Scientist: The target is a GFA family protein from Ciceribacter, with this sequence: MPSNDELPQERRLRGGCMCEAVTYEVADNFLYAINCHCSKCRRTTGSAFKPIAGVAVEDFEVTAGTDNLFRHGDPDGIHDMHCRTCGSLVYSWIAERGTVKVHVPMGTLMDAPSIRPAMHIFVGSKAPWFEITDDLPQYVSFPP

The starting binder is this nanobody: EVQLVESGGGLVQAGGSLRLSCVASGIRSGLDFMAWYRQPPGNERDWVATIFLGMTEYADSVKGRFTVSRDNAKNTLYLQMNSLEPEDTATYYCWDFLNDIWGQGTLVTVSS

Predicted complex (target, then binder):
């Protein structure tokens, strides 16, 4: 008979925008985490890079402030969801070929995720004033 | 554990076509972080193509002749190779660069 330690245990993580008008919950069951240095990621966050955690759409839920979200991008495809009040990038919607994933900017998490970034991508567009000091793999665009 | 198994290699005449398959097991994220490499006899591995979160890129030497695709329901990555030339002779590998796992390779020989 299976024991209790063979059953998956799923932590729920809280997150939200800076002003907390928009909040979400996400299962601690991320598919991947990466640091993206592309110019769009830098500009939409105002940061040296965007630390992205990817999760299946069914593991992510906006818990408050749905009407306070502002969409930037393709409503039927890839778009960013910002808080209309404070401007925080709360999550991104990644719809491709009939599948949807949510990209969580890891800085919006209020509870610590178990996953860590695995790589740096688009370092060809890395901010010249920022130095990567970890030992993670770095790619000019994405792995050749 | 993630495991990758390539197949579909063989002998083909110049100008011909082959489709390679890479069947993945143990992948939770789908086939969003995958690449094809090839190793010509007596040479180092060369990058062929990448699929990354729906984006694709190709080495200049194969652009327009090779196409990467995937079937997530079958956990299978494909490399469609058209207009094959003797210079395409190599062992072809798939690579999961999120988990840093390589397949064992499938040999393609293009005869003139």

How does it sit on the target?

Colleague: All the structures and binding effects here are computed predictions, with no laboratory measurement behind them. Residues are numbered sequentially along each chain, without an antibody numbering scheme.

In CDR1, binder Arg28 hydrogen-bonds to target Asn29 and the Phe30 backbone, and binder Asp32 forms a salt bridge with target Lys101. Binder Phe33, Leu53 and Leu98, one from each CDR, gather around target Tyr32 on a strand. The binder's CDR2 residues Thr50, Phe52, Met55 and Glu57 meet Phe142 in the target's C-terminal tail, while framework Tyr37 and Trp47 touch target Pro144. In CDR3, Phe97 lies against target Met119 and Pro143.

Scientist: Would p.Leu53His strengthen how the binder grips the target?

Colleague: No, it greatly weakens the predicted grip. Leu53 in CDR2 rests against target Tyr32, and with histidine there the binder has no reliable placement. Leucine's nonpolar surface probably suits that aromatic ring better than a polar imidazole does. The starting design remains the running best.

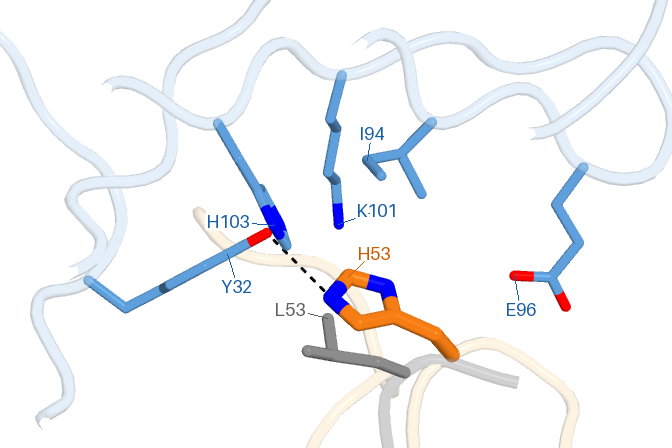
The p.Leu53His site, with the old side chain in gray, the new one in orange, and target residues including Tyr32, Lys101 and His103 in blue. The close-ups each come from a single predicted structure, whose polar contacts are dashed; the description keeps to bonds found in a majority of the models.

Scientist: In the computational model, does p.Asp32Ser tighten or loosen the complex?

Colleague: It loosens the modelled complex, so it is not kept. Serine is short and uncharged and cannot replace the salt bridge from CDR1 to target Lys101. That loss is a plausible cause, though this candidate's pose is too uncertain to show new contacts.

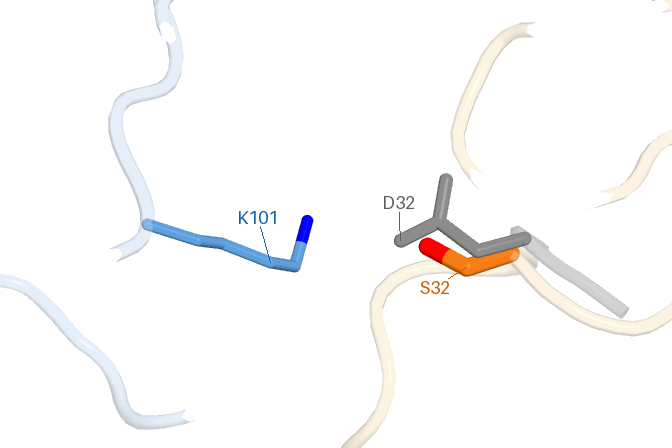
The p.Asp32Ser site beside target Lys101.

Scientist: Is it true that p.Asp32Tyr would leave binding unaffected?

Colleague: No, predicted binding rises. The salt bridge goes, but the new tyrosine lies against target Lys101. Binder Phe33 also gains contact with target Ile34, and binder Phe52 with target Phe122. Lysine has a long hydrocarbon stem, and a broad ring against it may more than repay an exposed charge pair, as serine could not. This candidate becomes the running best.

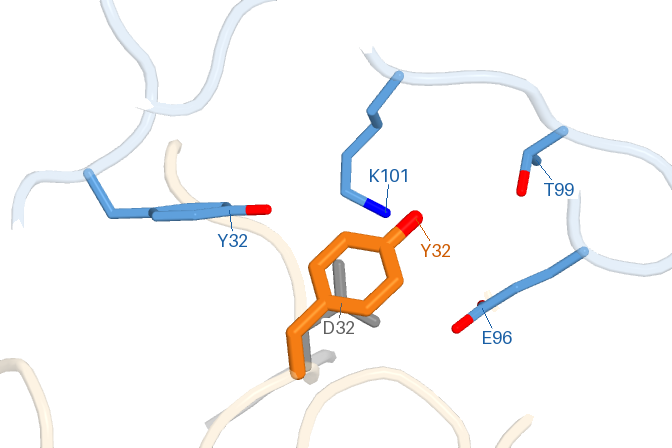
The p.Asp32Tyr site with target Tyr32, Glu96, Thr99 and Lys101.

Scientist: Does p.Phe33Tyr improve binding to the target?

Colleague: No, it makes predicted binding far worse. Phe33 in CDR1 nestles among target Tyr32, Ile34 and Met119, whereas the tyrosine candidate cannot be placed with confidence. The only addition is a hydroxyl, which suggests that this largely nonpolar spot lacks the room or a hydrogen-bond partner for it. Phe33 stays.

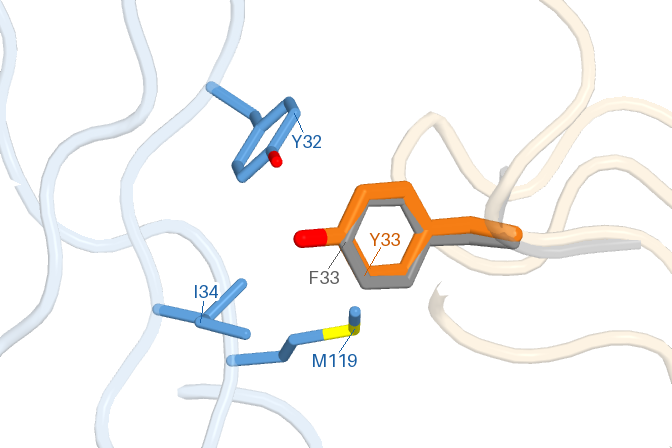
The p.Phe33Tyr variant laid onto the earlier design's pose, with target Tyr32, Ile34 and Met119.

Scientist: I need a binder at least as good as the running best. Does p.Gly54Arg clear that bar?

Colleague: No, it is predicted to fall short. The backbone of Gly54 in CDR2 hydrogen-bonds to target Glu96. Arginine gives up that bond and leans on target Ile78, while binder Phe52 picks up target Pro143. The new contacts apparently do not make up for the lost bond or for fitting a long, charged side chain into this loop. Glycine is retained.

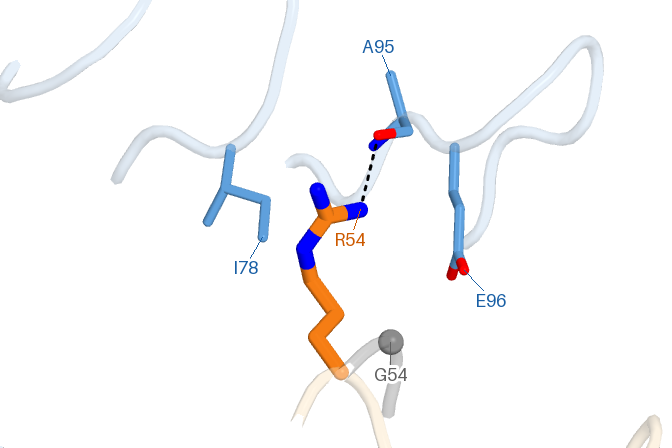
The p.Gly54Arg site with target Ile78, Ala95 and Glu96.

Scientist: Would p.Tyr32Ile leave the nanobody binding any differently from the running best?

Colleague: Yes, it is expected to bind much more weakly. Binder Tyr32 lies against target Lys101, and with isoleucine no dependable pose emerges. Taken with aspartate and serine, this suggests that being hydrophobic is not enough here. The lysine seems to favor a flat ring or, less so, an opposite charge. The binder keeps its tyrosine.

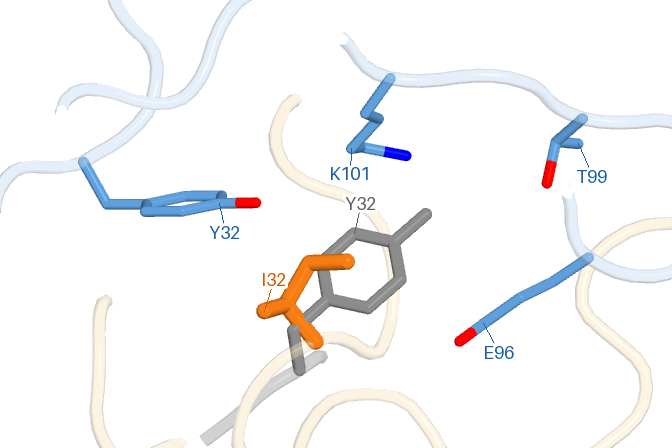
The binder's p.Tyr32Ile site with target Tyr32, Glu96, Thr99 and Lys101.

Scientist: Would p.Asp100Asn strengthen the binder's grip?

Colleague: Yes, it strengthens predicted binding. Neither side chain at this CDR3 position makes lasting contact with the target, although nearby binder Leu98 gains contact with target Ala118. Removing a negative charge might let the loop settle differently, but the contacts do not really explain the gain. The mutation joins p.Asp32Tyr in the running best.

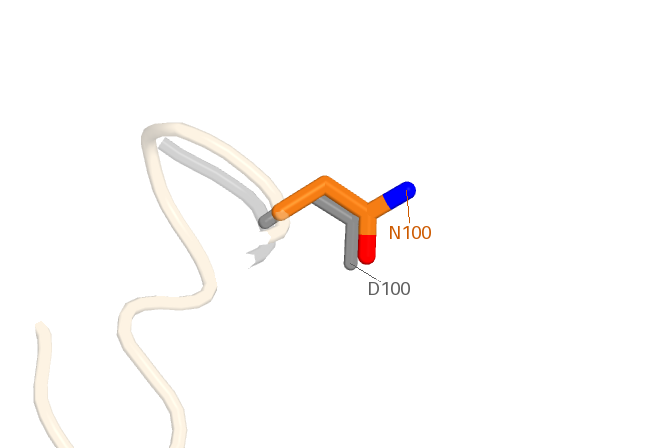
The p.Asp100Asn site, with no target residue close enough to be drawn.

Scientist: In the model, does p.Phe52Leu tighten or loosen the complex?

Colleague: It tightens the modelled complex. Phe52 in CDR2 touches target Ile121, Phe122 and Phe142, and leucine keeps only Phe122. Other binder residues gain, however: Thr50 hydrogen-bonds to the backbone of target Phe142, Met55 reaches target Phe122, and Ala35 meets target Pro144. A smaller side chain that is still nonpolar may let the target's tail seat more closely. This mutation is carried forward too.

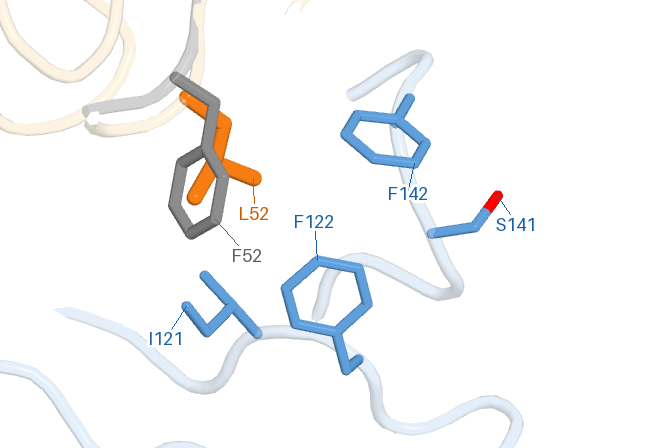
The p.Phe52Leu site with target Ile121, Phe122, Ser141 and Phe142.

Scientist: Is it true that p.Thr50Ser would leave binding unaffected?

Colleague: No, binding is predicted to drop. Thr50 in CDR2 both presses against target Phe142 and bonds to its backbone, whereas serine only grazes target Pro143. Binder Leu52 gains target Phe142, but binder Ala35 loses target Pro144, and binder Trp95 loses target Tyr139 and Pro144. Since serine keeps the hydroxyl, threonine's methyl group probably helps to orient it and support the tail. Thr50 stays.

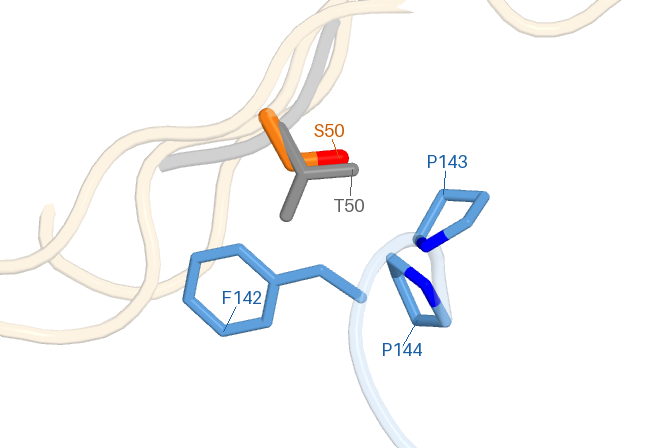
The p.Thr50Ser site with target Phe142, Pro143 and Pro144.

Scientist: Does p.Ala35Leu improve binding?

Colleague: No, computed binding is much worse. Ala35, at the end of CDR1, sits against target Pro144, while leucine meets Pro143 instead. Binder Leu52 and Phe97 gain contact with target Phe142, but the hydrogen bonds from binder Tyr37 and Thr50 to the tail's backbone disappear, and binder Phe33 loses target Met119. The extra bulk seems to push the tail out of place, so alanine is retained.

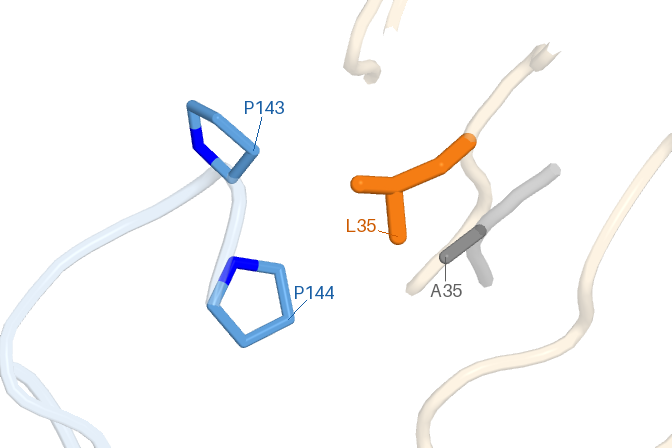
The p.Ala35Leu site with target Pro143 and Pro144.

Scientist: If the running best is the bar, does p.Arg28Lys reach it?

Colleague: Yes, it roughly matches it in the prediction. Arg28 in CDR1 hydrogen-bonds to target Asn29 and the Phe30 backbone. Lysine keeps the positive charge but merely brushes target Leu31. Those bonds may be worth little overall, perhaps because water can satisfy the same groups. With no gain, the running best is unchanged.

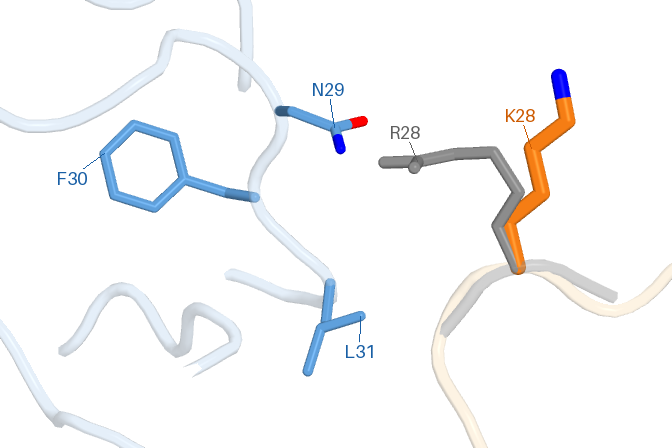
The p.Arg28Lys site with target Asn29, Phe30 and Leu31.

Scientist: Would p.Arg28Thr leave it binding any differently?

Colleague: No, predicted binding is essentially the same. Threonine also gives up the hydrogen bonds and makes only glancing contact with target Leu31. As it is short and neutral, neither length nor positive charge appears essential here. Arg28 stays.

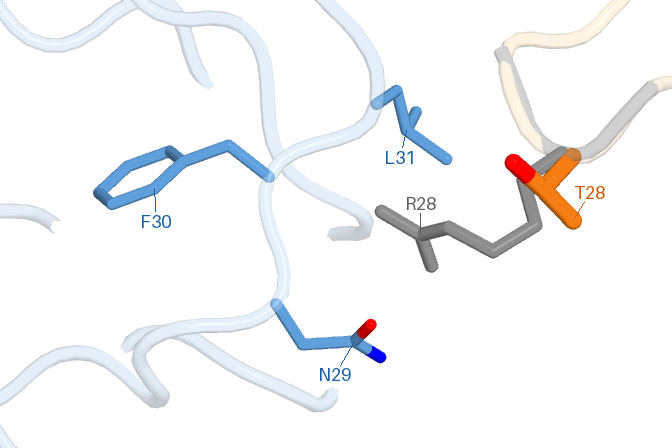
The p.Arg28Thr site with target Asn29, Phe30 and Leu31.

Scientist: Would p.Gly54Asn strengthen the grip on the target?

Colleague: No, predicted binding stays roughly where it is. In the current running best, binder Gly54 only skims target Glu96, and asparagine settles against target Ile78. Arginine reaches that same residue, so touching it seems to bring little. Asparagine may be tolerated because it is smaller and neutral, or because there is now no backbone hydrogen bond to lose. Glycine remains.

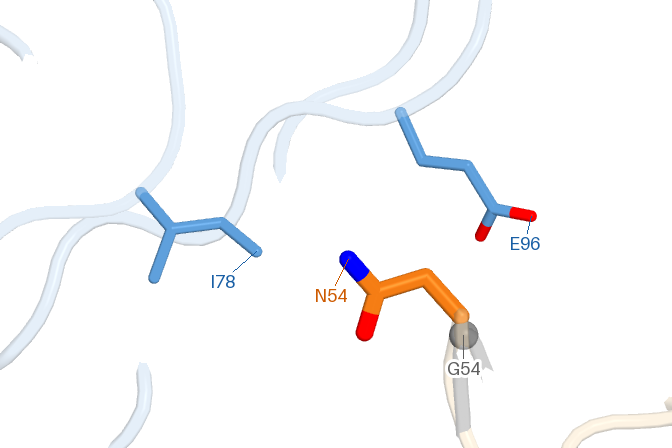
The p.Gly54Asn site with target Ile78 and Glu96.

Scientist: Does p.Leu98Phe tighten or loosen the modelled complex?

Colleague: It loosens it in the model. Leu98 in CDR3 touches target Tyr32 and Met119, and phenylalanine keeps both while adding Ile34 and Ala118. Binder Leu52 also gains target Phe142, and the backbone of binder Phe97 bonds to target Tyr139. Yet binder Thr50 loses its hydrogen bond to the target's Phe142 backbone. The larger ring may shift the binder enough to cost more than the added contacts return. Leu98 is kept.

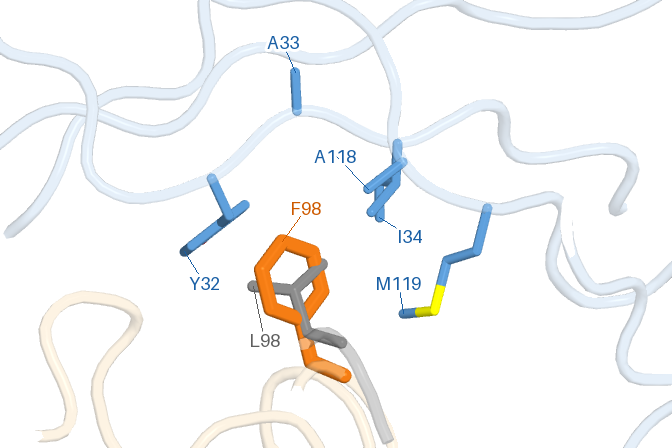
The p.Leu98Phe site with target Tyr32, Ile34, Ala118 and Met119.

Scientist: Is it true that p.Phe33Tyr, made on the current running best, would leave binding unaffected?

Colleague: No, predicted binding drops sharply. Binder Phe33 still sits among target Tyr32, Ile34 and Met119, and tyrosine again leaves the pose unresolved. The mutations adopted in between do not rescue it, which points to a local intolerance of the hydroxyl. Phenylalanine stays.

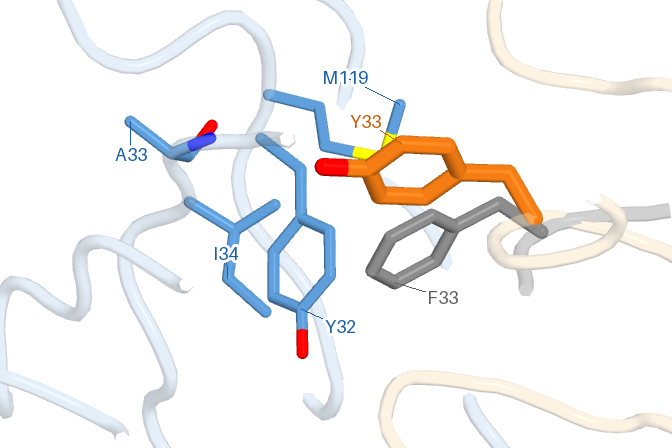
The p.Phe33Tyr site with target Tyr32, Ala33, Ile34 and Met119.

Scientist: Which design comes out best overall?

Colleague: It is p.Asp32Tyr + p.Phe52Leu + p.Asp100Asn, which is predicted to bind far better than the start, with a confidently modelled interface. Its sequence is: EVQLVESGGGLVQAGGSLRLSCVASGIRSGLYFMAWYRQPPGNERDWVATILLGMTEYADSVKGRFTVSRDNAKNTLYLQMNSLEPEDTATYYCWDFLNNIWGQGTLVTVSS

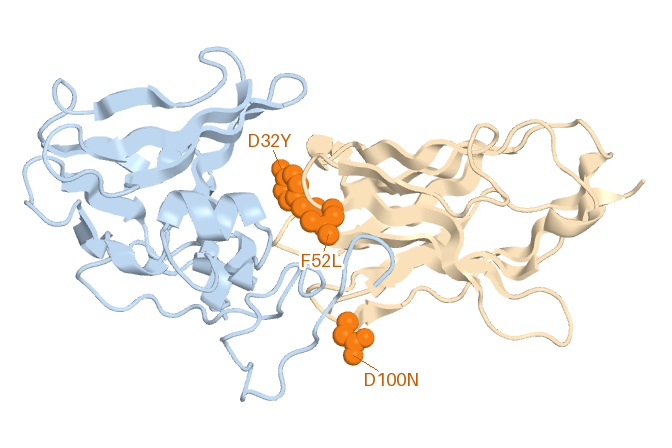
The whole final complex, with the target in pale blue, the binder in pale orange, and side chains that differ from the start as orange spheres.

Scientist: What does this target want from a binder?

Colleague: The predictions favor a closely fitted, mostly nonpolar surface over two neighboring areas. The first is around target Tyr32, Ile34, Lys101 and Met119. There the binder does best with tyrosine at 32, phenylalanine at 33, and leucines at 53 and 98.

The second is target Phe122 and the tail from Tyr139 to Pro144. There the predictions favor a small alanine at binder position 35, threonine at 50, and leucine over phenylalanine at 52. Binder Tyr37 and Thr50 hydrogen-bond to the tail's backbone, while Trp47, Met55, Glu57, Trp95 and Phe97 surround it. Away from direct contact, asparagine is preferred to aspartate at binder position 100, for unclear reasons, and position 28 tolerates lysine or threonine.

On the binder, the predictions argue against a hydroxyl on the ring at 33, histidine at 53, serine or isoleucine at 32, serine at 50, arginine at 54, and extra bulk at 35 or 98. They favor preserving the hydrogen bonds to the tail's backbone over adding contacts at their expense.